The surface this nanobody covers on the CopC domain-containing protein from Sphingomonas is a patch of β-strands and adjoining loops, where exposed aspartates and a lysine lie beside nonpolar side chains.

Target sequence: MRRLILSSAAAMLIAAPAFAHPDLVSSTPAADATVAPTNRVEITFSDKLTAQSVGATLEMVDMPGMRMAAPMKMKAATSVSTDGMTLIATTSKPLPKGTYKLTYHVASADTHGVDGDLAFTVQ

Starting nanobody: QVQLVESGGGLVQAEGSLRLSCLVSGDEDLSSIPGWYRQAPGKQREFVARISRSGRLNYADSVRGRFTISKDNSKKTLYLQMGSLQPEDTAVYYCRLISDFLYWGQGTQVTVSS

Co-folded model of the target and the binder:
């Protein structure tokens, strides 16, 4: 008789001892803030980022006074600050009025990558 | 079509508790950025609580320690457990979802009497 009951062990994938994920410390725009037009989004992390392992997608998810058939992907360049602590997304022109979602992937040299997101509104 | 329907609001005495629910119907779910906002009379709508895509919980300073946000993905329901309620918590509470688009619920009134 073979019975494999392994389902209970899978719940323990959490919580290796504190690993140093790059955690979001602050951002500009701040999460859920309403700001004047800007062409720059910055997210500062708790750990130094690996510049080759970062990426971000910026999308407008609501446009005042208009129904959108799909989220509008904004053309944004991504980079890491000189001290390695900040993910920077820039557009060639200030963002138009709307609500935006920045979806990002970042990694540090001694951790696997972490996905996250940030939302803000431009008025 | 996507709808967010809040429930669980009402009149409660100070120091009381309420649990708000927000049911997401349609082609969306809670895999992105669900959150709660509120608007008191004569004030702007303000952030209350959010669950990020990574599962991190964020709270406004005014509610931290008293309110708990949670979700049940299988029921497509977002919750706000509100404890130690005070008259200044009186507001219309709105469910918000950001996925491909921004969605708002219609709001549910919470009134805290002293």
């Amino acid at each position: 008789m073979r019975r494999l009951i392994l389902s209970s062990a899978a719940a323990m994938l959490i919580a290796a001892p504190a690993f140093a994920h790059p955690d979001l410390v602050s951002s500009t725009p701040a999460a859920d803030a309403t700001v004047a037009p800007t062409n720059r989004v910055e997210i500062t992390f708790s750990d130094k980022l690996t510049a080759q392992s970062v990426g971000a997608t910026l999308e407008m998810v609501d446009m005042p006074g208009m129904r959108m058939a799909a989220p509008m992907k904004m053309k944004a360049a991504t980079s890491v600050s000189t001290d390695g602590m900040t993910l920077i997304a820039t557009t060639s022109k200030p963002l138009p009025k709307g609500t935006y979602k920045l979806t990002y992937h970042v990694a540090s040299a001694d951790t696997h990558g972490v996905d996250g997101d940030l939302a803000f509104t431009v008025q | 079509q996507v709808q967010l329907v809040e429930s669980g609001g009402g009149l409660v005495q100070a120091e009381g508790s309420l649990r708000l629910s927000c049911l997401v119907s349609g082609d969306e779910d809670l895999s992105s950025i669900p959150g709660w906002y509120r608007q008191a009379p004569g004030k702007q709508r303000e952030f209350v609580a959010r669950i990020s895509r990574s599962g991190r919980l964020n709270y406004a300073d005014s509610v931290r320690g008293r309110f708990t946000i949670s979700k049940d993905n299988s029921k497509k329901t977002l919750y706000l457990q509100m404890g130690s309620l005070q008259p200044e918590d009186t507001a219309v509470y709105y469910c918000r979802l950001i996925s491909d688009f921004l969605y708002w619920g219609q709001g549910t009134q919470v009134t805290v009497s002293s």

All structures and outcomes here are computed, with each effect judged by comparing predicted interfaces and none measured. Numbering is sequential along each chain and follows no antibody scheme. Mutations are always in the nanobody, and each variant is built on and compared with the template, the best design so far.

At the start, the nanobody's Tyr37, Phe47, Arg50 and Arg96 gather around target Asp32. In CDR2, Arg53 and Arg56 form salt bridges with target Asp117 and Asp23, respectively. Ile33 of CDR1 rests on target Lys101 and Asp117, while CDR3 lies along target Val61, Lys101 and the loop from Met68 to Pro71.

Ile98Val + Leu102Ile, both in CDR3, is predicted to diminish binding sharply. In the template, Ile98 lies against target Val61 and Lys101, and Leu102 pairs its backbone with that of Val61. The variant cannot be placed reliably on the target. Both mutations keep the side chain nonpolar, so size or branching may be the issue, though either could be responsible.

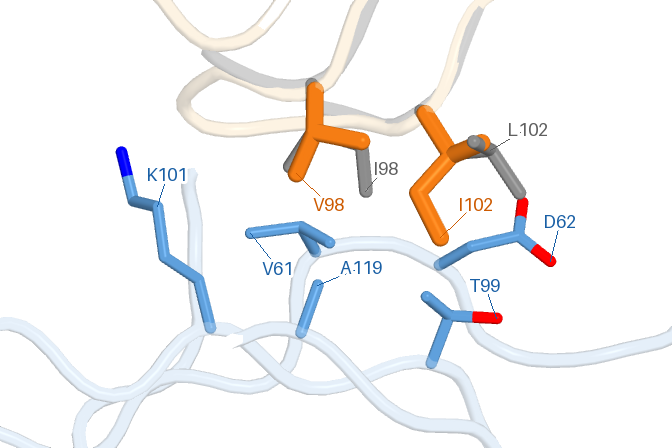
Ile98Val + Leu102Ile is overlaid on the template's pose, with old side chains gray, new ones orange, and target Val61, Asp62, Thr99, Lys101 and Ala119 blue. In every panel, a dashed line is a polar contact in that particular model; the text counts only contacts that most of the models share.

Leu57Pro, in CDR2, outperforms the template in silico and replaces it. Neither leucine nor proline makes a lasting contact with the target. Elsewhere, Arg50 picks up target Ala31, Arg53 loses its backbone hydrogen bond to target Asp117, and Ile98 leaves target Val61. These shifts do not explain the gain, although proline might restrain the loop in a useful shape.

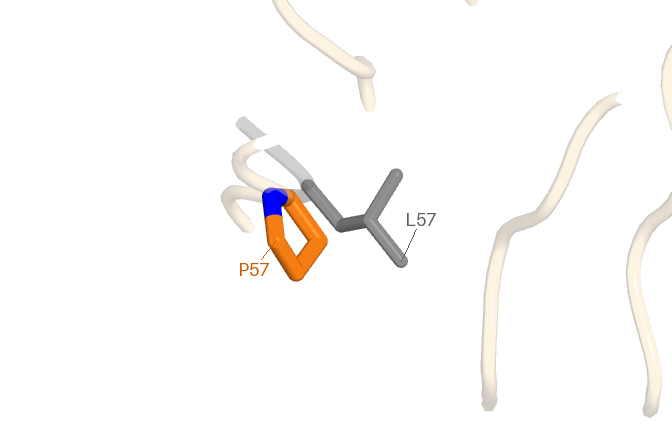
Leu57Pro is shown with no target residue near enough to draw.

With Arg56Lys + Ile98Pro + Ser99Arg, predicted affinity decreases steeply. Arg56 only grazes target Asp23 and Leu24 in this template, whereas Ile98 leans on target Lys101 and Ser99 makes a backbone hydrogen bond to it. No dependable complex emerges. Proline could distort CDR3, and the new arginine would bring positive charge toward that lysine.

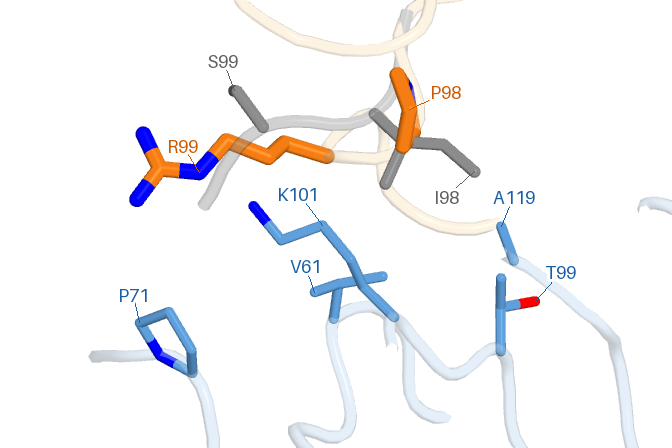
Ile98Pro and Ser99Arg are laid onto the template's pose near target Val61, Pro71 and Lys101.

Arg50Pro + Phe101Met is a far poorer predicted binder, with no well-defined position on the target. It removes the CDR2 arginine that pairs with target Asp32, along with the CDR3 ring that covers target Met68 through Pro71. The lost charge, backbone strain from proline or looser packing by methionine could each contribute.

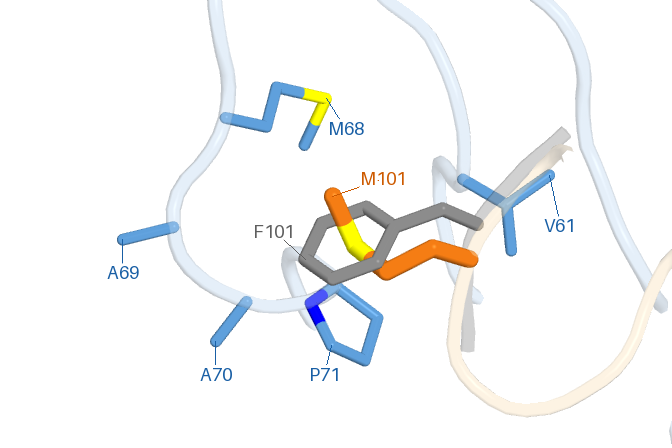
Phe101Met appears beside target Val61 and Met68 through Pro71.

Arg53Pro + Phe101Asp is computed to be strongly unfavorable, and its docking is uncertain. Proline cannot reproduce the salt bridge from Arg53 to target Asp117. Aspartate would put a charge where Phe101 meets the target's nonpolar loop, probably shedding water without finding a partner.

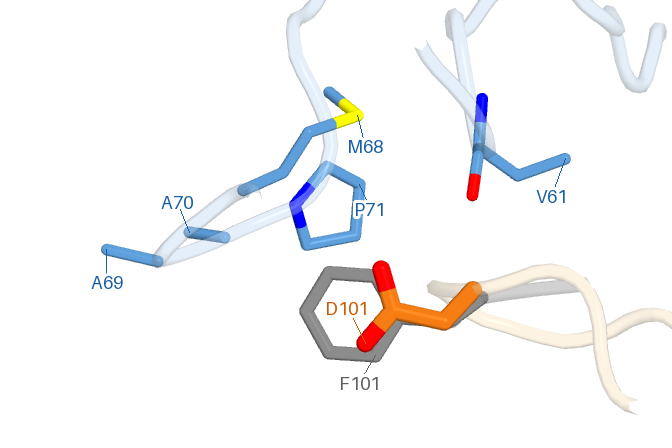
Phe101Asp is superposed on the template's pose at target Val61 and Met68 through Pro71.

Arg96Trp + Leu102Gln, within CDR3, underperforms badly in silico. Arg96 supplies a salt bridge to target Asp32, which a bulky, neutral tryptophan cannot make, and Leu102 sits against target Asp62 and Thr99, where glutamine may pack less well. Without a trustworthy model of the new complex, both explanations remain inferences.

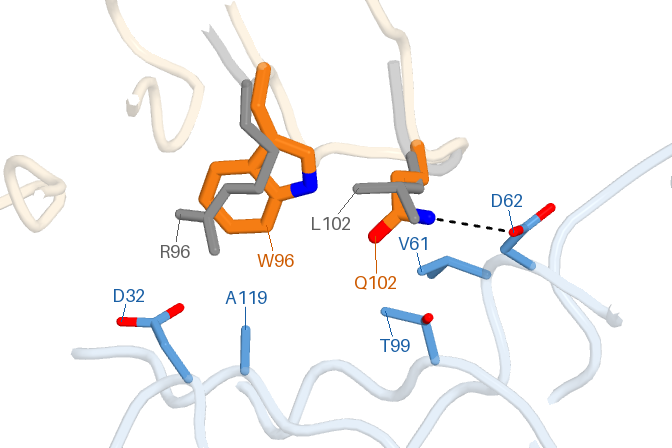
Arg96Trp + Leu102Gln is drawn with target Asp32, Val61, Asp62 and Thr99.

Arg50Leu + Arg56Met + Phe101Glu is predicted to diminish binding greatly, leaving the nanobody's placement unresolved. CDR2 gives up its ion pair with target Asp32 and its peripheral charge near target Asp23. Glutamate also seems a poor match for the nonpolar target loop under Phe101.

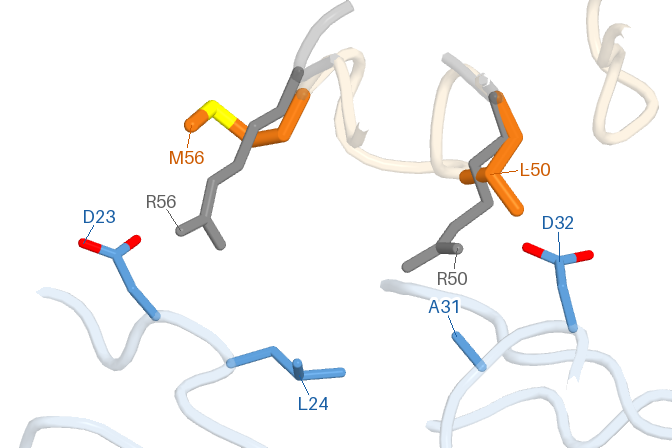
Arg50Leu and Arg56Met are overlaid on the template's pose with target Asp23, Leu24, Ala31 and Asp32.

For Ile33Arg + Arg50Ile + Phe101Lys, predicted affinity decreases by a wide margin. Ile33 nestles against target Lys101, Asp117, Leu118 and Ala119, where arginine may be too long or be repelled by the lysine. The variant also lacks the Arg50 salt bridge and the Phe101 ring, and it finds no convincing binding mode.

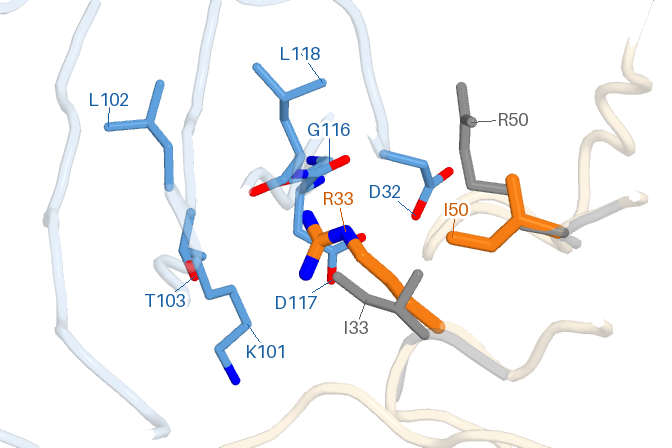
Ile33Arg and Arg50Ile are set on the template's pose among target Asp32, Lys101, Asp117 and Leu118.

Ile98Thr + Ser99Ala is a much poorer predicted binder, with no reliable pose. Both original residues engage target Lys101. Alanine could in principle keep a backbone hydrogen bond, which casts some suspicion on the smaller, more polar threonine, but the pair does not separate the effects.

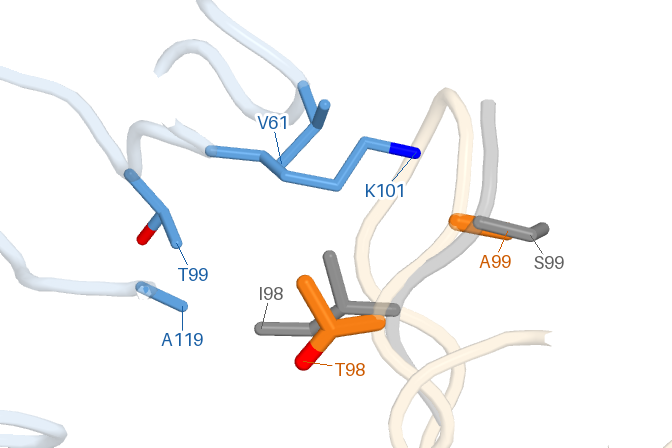
Ile98Thr + Ser99Ala is laid onto the template's pose beside target Val61, Thr99, Lys101 and Ala119.

Ile98Tyr alone is computed to be highly unfavorable. An isoleucine resting on target Lys101 becomes a large ring with a polar tip, and that is enough to leave the complex ill-defined. Together with the valine, proline and threonine variants, this suggests a site fitted to isoleucine's size and shape.

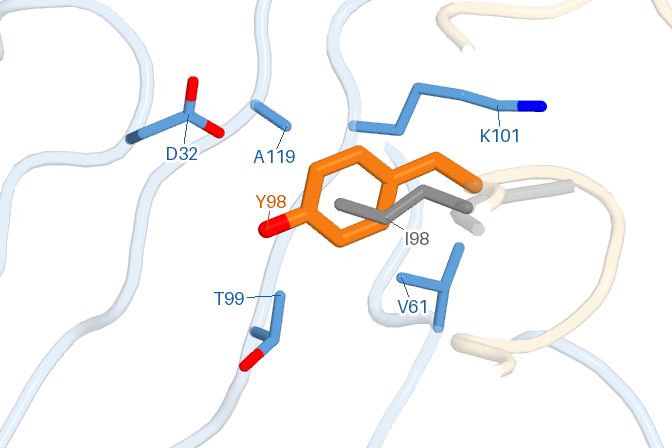
Ile98Tyr is shown among target Asp32, Val61, Thr99, Lys101 and Ala119.

Pro34Ala + Ser52Gly, in CDR1 and CDR2, is predicted to boost binding greatly and becomes the template, with Pro57 retained. Neither original residue has a persistent target contact, nor does Ala34, and Gly52 merely brushes target Asp117. Their neighbours change more: Ser32 gains a hydrogen bond to target Lys101, and Arg53 settles onto target Thr103 and Asp115. Meanwhile Phe47, Arg50 and Leu102 lose packing against target Asp32, Ala31 and Thr99, respectively. One or both mutations may free the loops to lie closer to the target's strands.

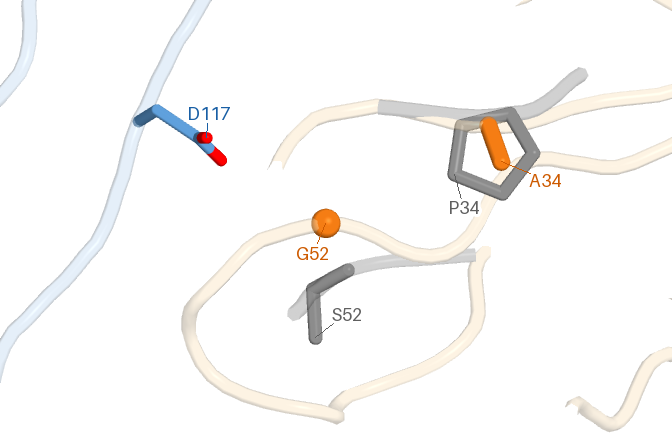
Pro34Ala + Ser52Gly is drawn with target Asp117.

Arg56Val + Phe101Leu + Leu102Ile is a better predicted binder, and all three mutations join the template. Val56 abandons the salt bridge that Arg56 makes with target Asp23 in the preceding template, so that pairing appears dispensable. Leu101 keeps target Met68 and Ala70 and trades Ala69 and Pro71 for Val61. Ile102 loses the backbone hydrogen bond to target Val61 but fits against Val61, Asp62 and Thr99. Ile98 also shifts from target Ala119 to Val61, and Ser32 adds a hydrogen bond to target Asp117. Closer nonpolar packing around target Val61 plausibly explains the gain, though no single mutation can take the credit.

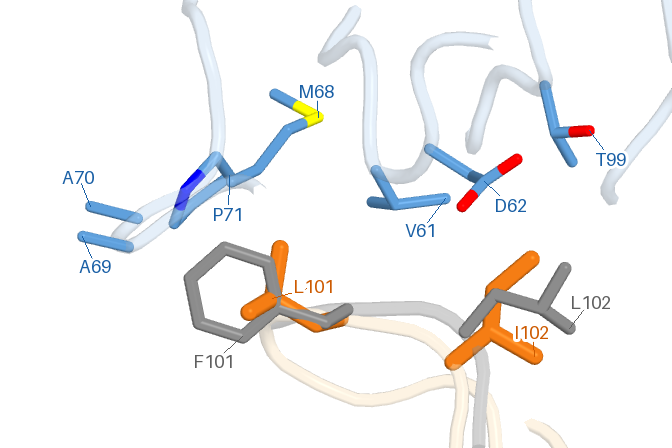
Phe101Leu and Leu102Ile appear with target Val61, Asp62, Met68 through Pro71, and Thr99.

Ser32Val + Arg53Tyr + Arg96Pro underperforms severely in silico and cannot be docked with any certainty. It removes the serine that hydrogen-bonds to target Lys101 and Asp117, and the arginines that pair with target Asp117 and Asp32. Weakening both polar patches at once is the likely cause.

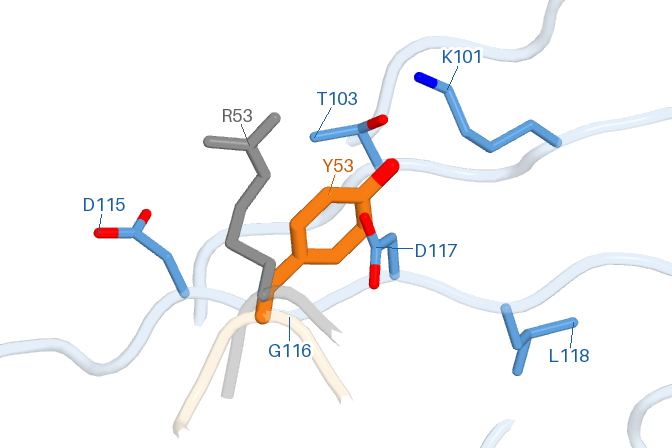
Arg53Tyr is superposed on the template's pose by target Lys101, Thr103 and Asp115 through Leu118.

Ser54Thr + Ser99Thr + Leu101Phe is computed to be very unfavorable. Here the complex stays defined: Thr54 in CDR2 skims the target around Asp115, and Thr99 keeps the backbone hydrogen bond to target Lys101. Phe101 again spans target Met68 through Pro71, but both it and Ile98 are now off target Val61. Arg53 leaves target Thr103, and the nanobody's Asp100 comes close to the like charge of target Glu59. Lost packing and added repulsion could together account for the drop.

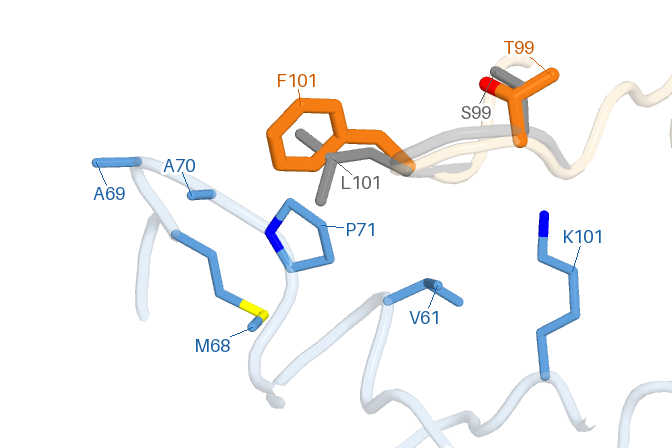
Ser99Thr and Leu101Phe are shown with target Val61, Met68 through Pro71, and Lys101.

Arg53Lys + Ile102Val leaves predicted affinity essentially unchanged, so the template stays. Lys53 keeps the packing on target Thr103 and Asp115 through Asp117, and the backbone hydrogen bond to Asp117. It loses the salt bridge but also avoids arginine's close approach to the positive target Lys101. Val102 gives up target Thr99 and restores backbone pairing with target Val61. These trades may roughly cancel.

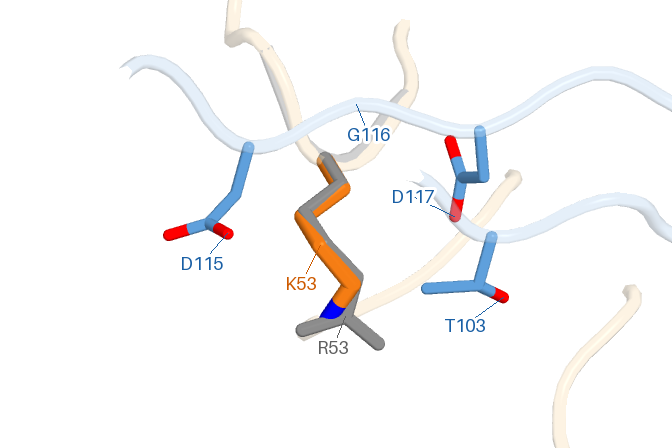
Arg53Lys is drawn against target Thr103, Asp115, Gly116 and Asp117.

With Arg53Leu + Ser99Lys + Leu101Asp, predicted affinity decreases drastically and no clear pose remains. Leucine lacks the reach and charge of Arg53 at target Asp117, the new lysine may repel target Lys101, and aspartate would face the nonpolar target Val61 and Met68.

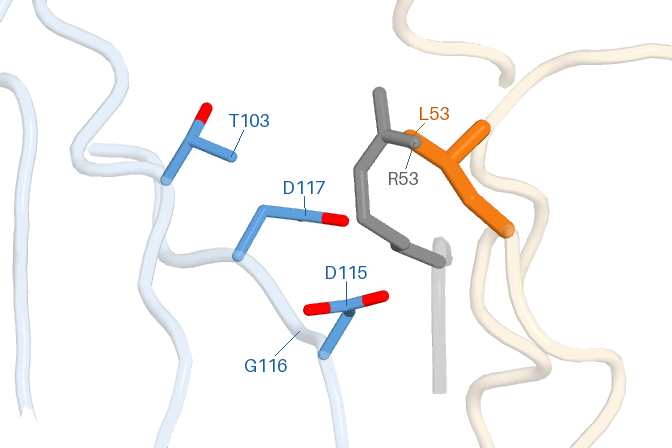
Arg53Leu appears beside target Thr103 and Asp115 through Asp117.

Arg53Thr + Ser54His is a far poorer predicted binder whose orientation on the target is uncertain. A short, branched threonine probably cannot stretch across target Thr103 and Asp115 through Asp117 as arginine and lysine do. Histidine may also crowd target Asp115 and Gly116, which Ser54 touches only lightly.

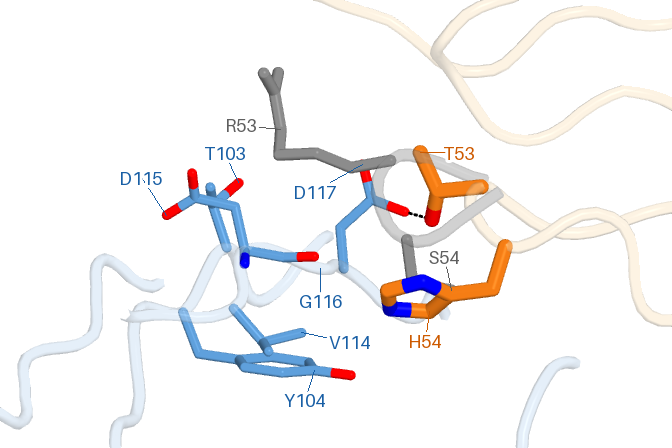
Arg53Thr + Ser54His is shown with target Thr103, Tyr104 and Val114 through Asp117.

Gly52Thr + Leu101Val is predicted to diminish binding heavily, and it yields no credible complex. Threonine adds bulk where glycine lies close to target Asp117, while valine may be too short to reach target Val61, Met68 and Ala70 as leucine does.

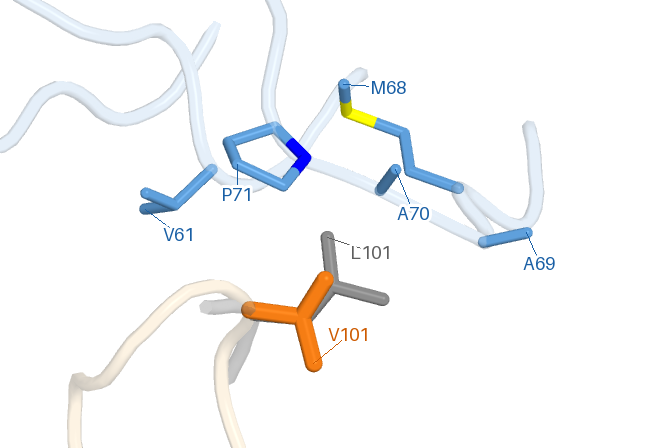
Leu101Val is drawn with target Val61 and Met68 through Pro71.

The best design overall is Pro34Ala + Ser52Gly + Arg56Val + Leu57Pro + Phe101Leu + Leu102Ile. It far outperforms the starting nanobody in silico, and its interface is modelled with confidence.

Final nanobody: QVQLVESGGGLVQAEGSLRLSCLVSGDEDLSSIAGWYRQAPGKQREFVARIGRSGVPNYADSVRGRFTISKDNSKKTLYLQMGSLQPEDTAVYYCRLISDLIYWGQGTQVTVSS

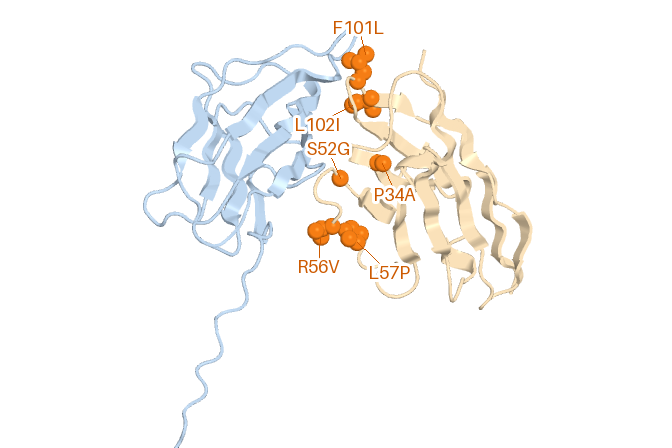
The whole final complex shows the target in pale blue and the nanobody in pale orange, with side chains that differ from the start as orange spheres.

The predictions favor a binder that serves three patches of this target. At target Asp32, they favor salt bridges from Arg50 and Arg96, supported by a hydrogen bond from Tyr37. Around target Lys101 and Asp117, they favor a small hydrogen-bonding Ser32, a nonpolar Ile33, the backbone hydrogen bond of Ser99, and a long, positive side chain at 53, either arginine or apparently lysine. Around target Val61 and Met68, they favor aliphatic packing from Ile98, Leu101 and isoleucine or valine at 102. Behind these contacts, the preferred nanobody loops carry Ala34 with Gly52, plus Pro57, and position 56 needs no charge.

The predictions disfavor removing the arginines that face target Asp32, placing a charge at nanobody position 33, 99 or 101, making 53 neutral, and replacing Ile98. Of these, only Ile98Tyr is tested alone, so the other cautions are inferred from mutations made in combination.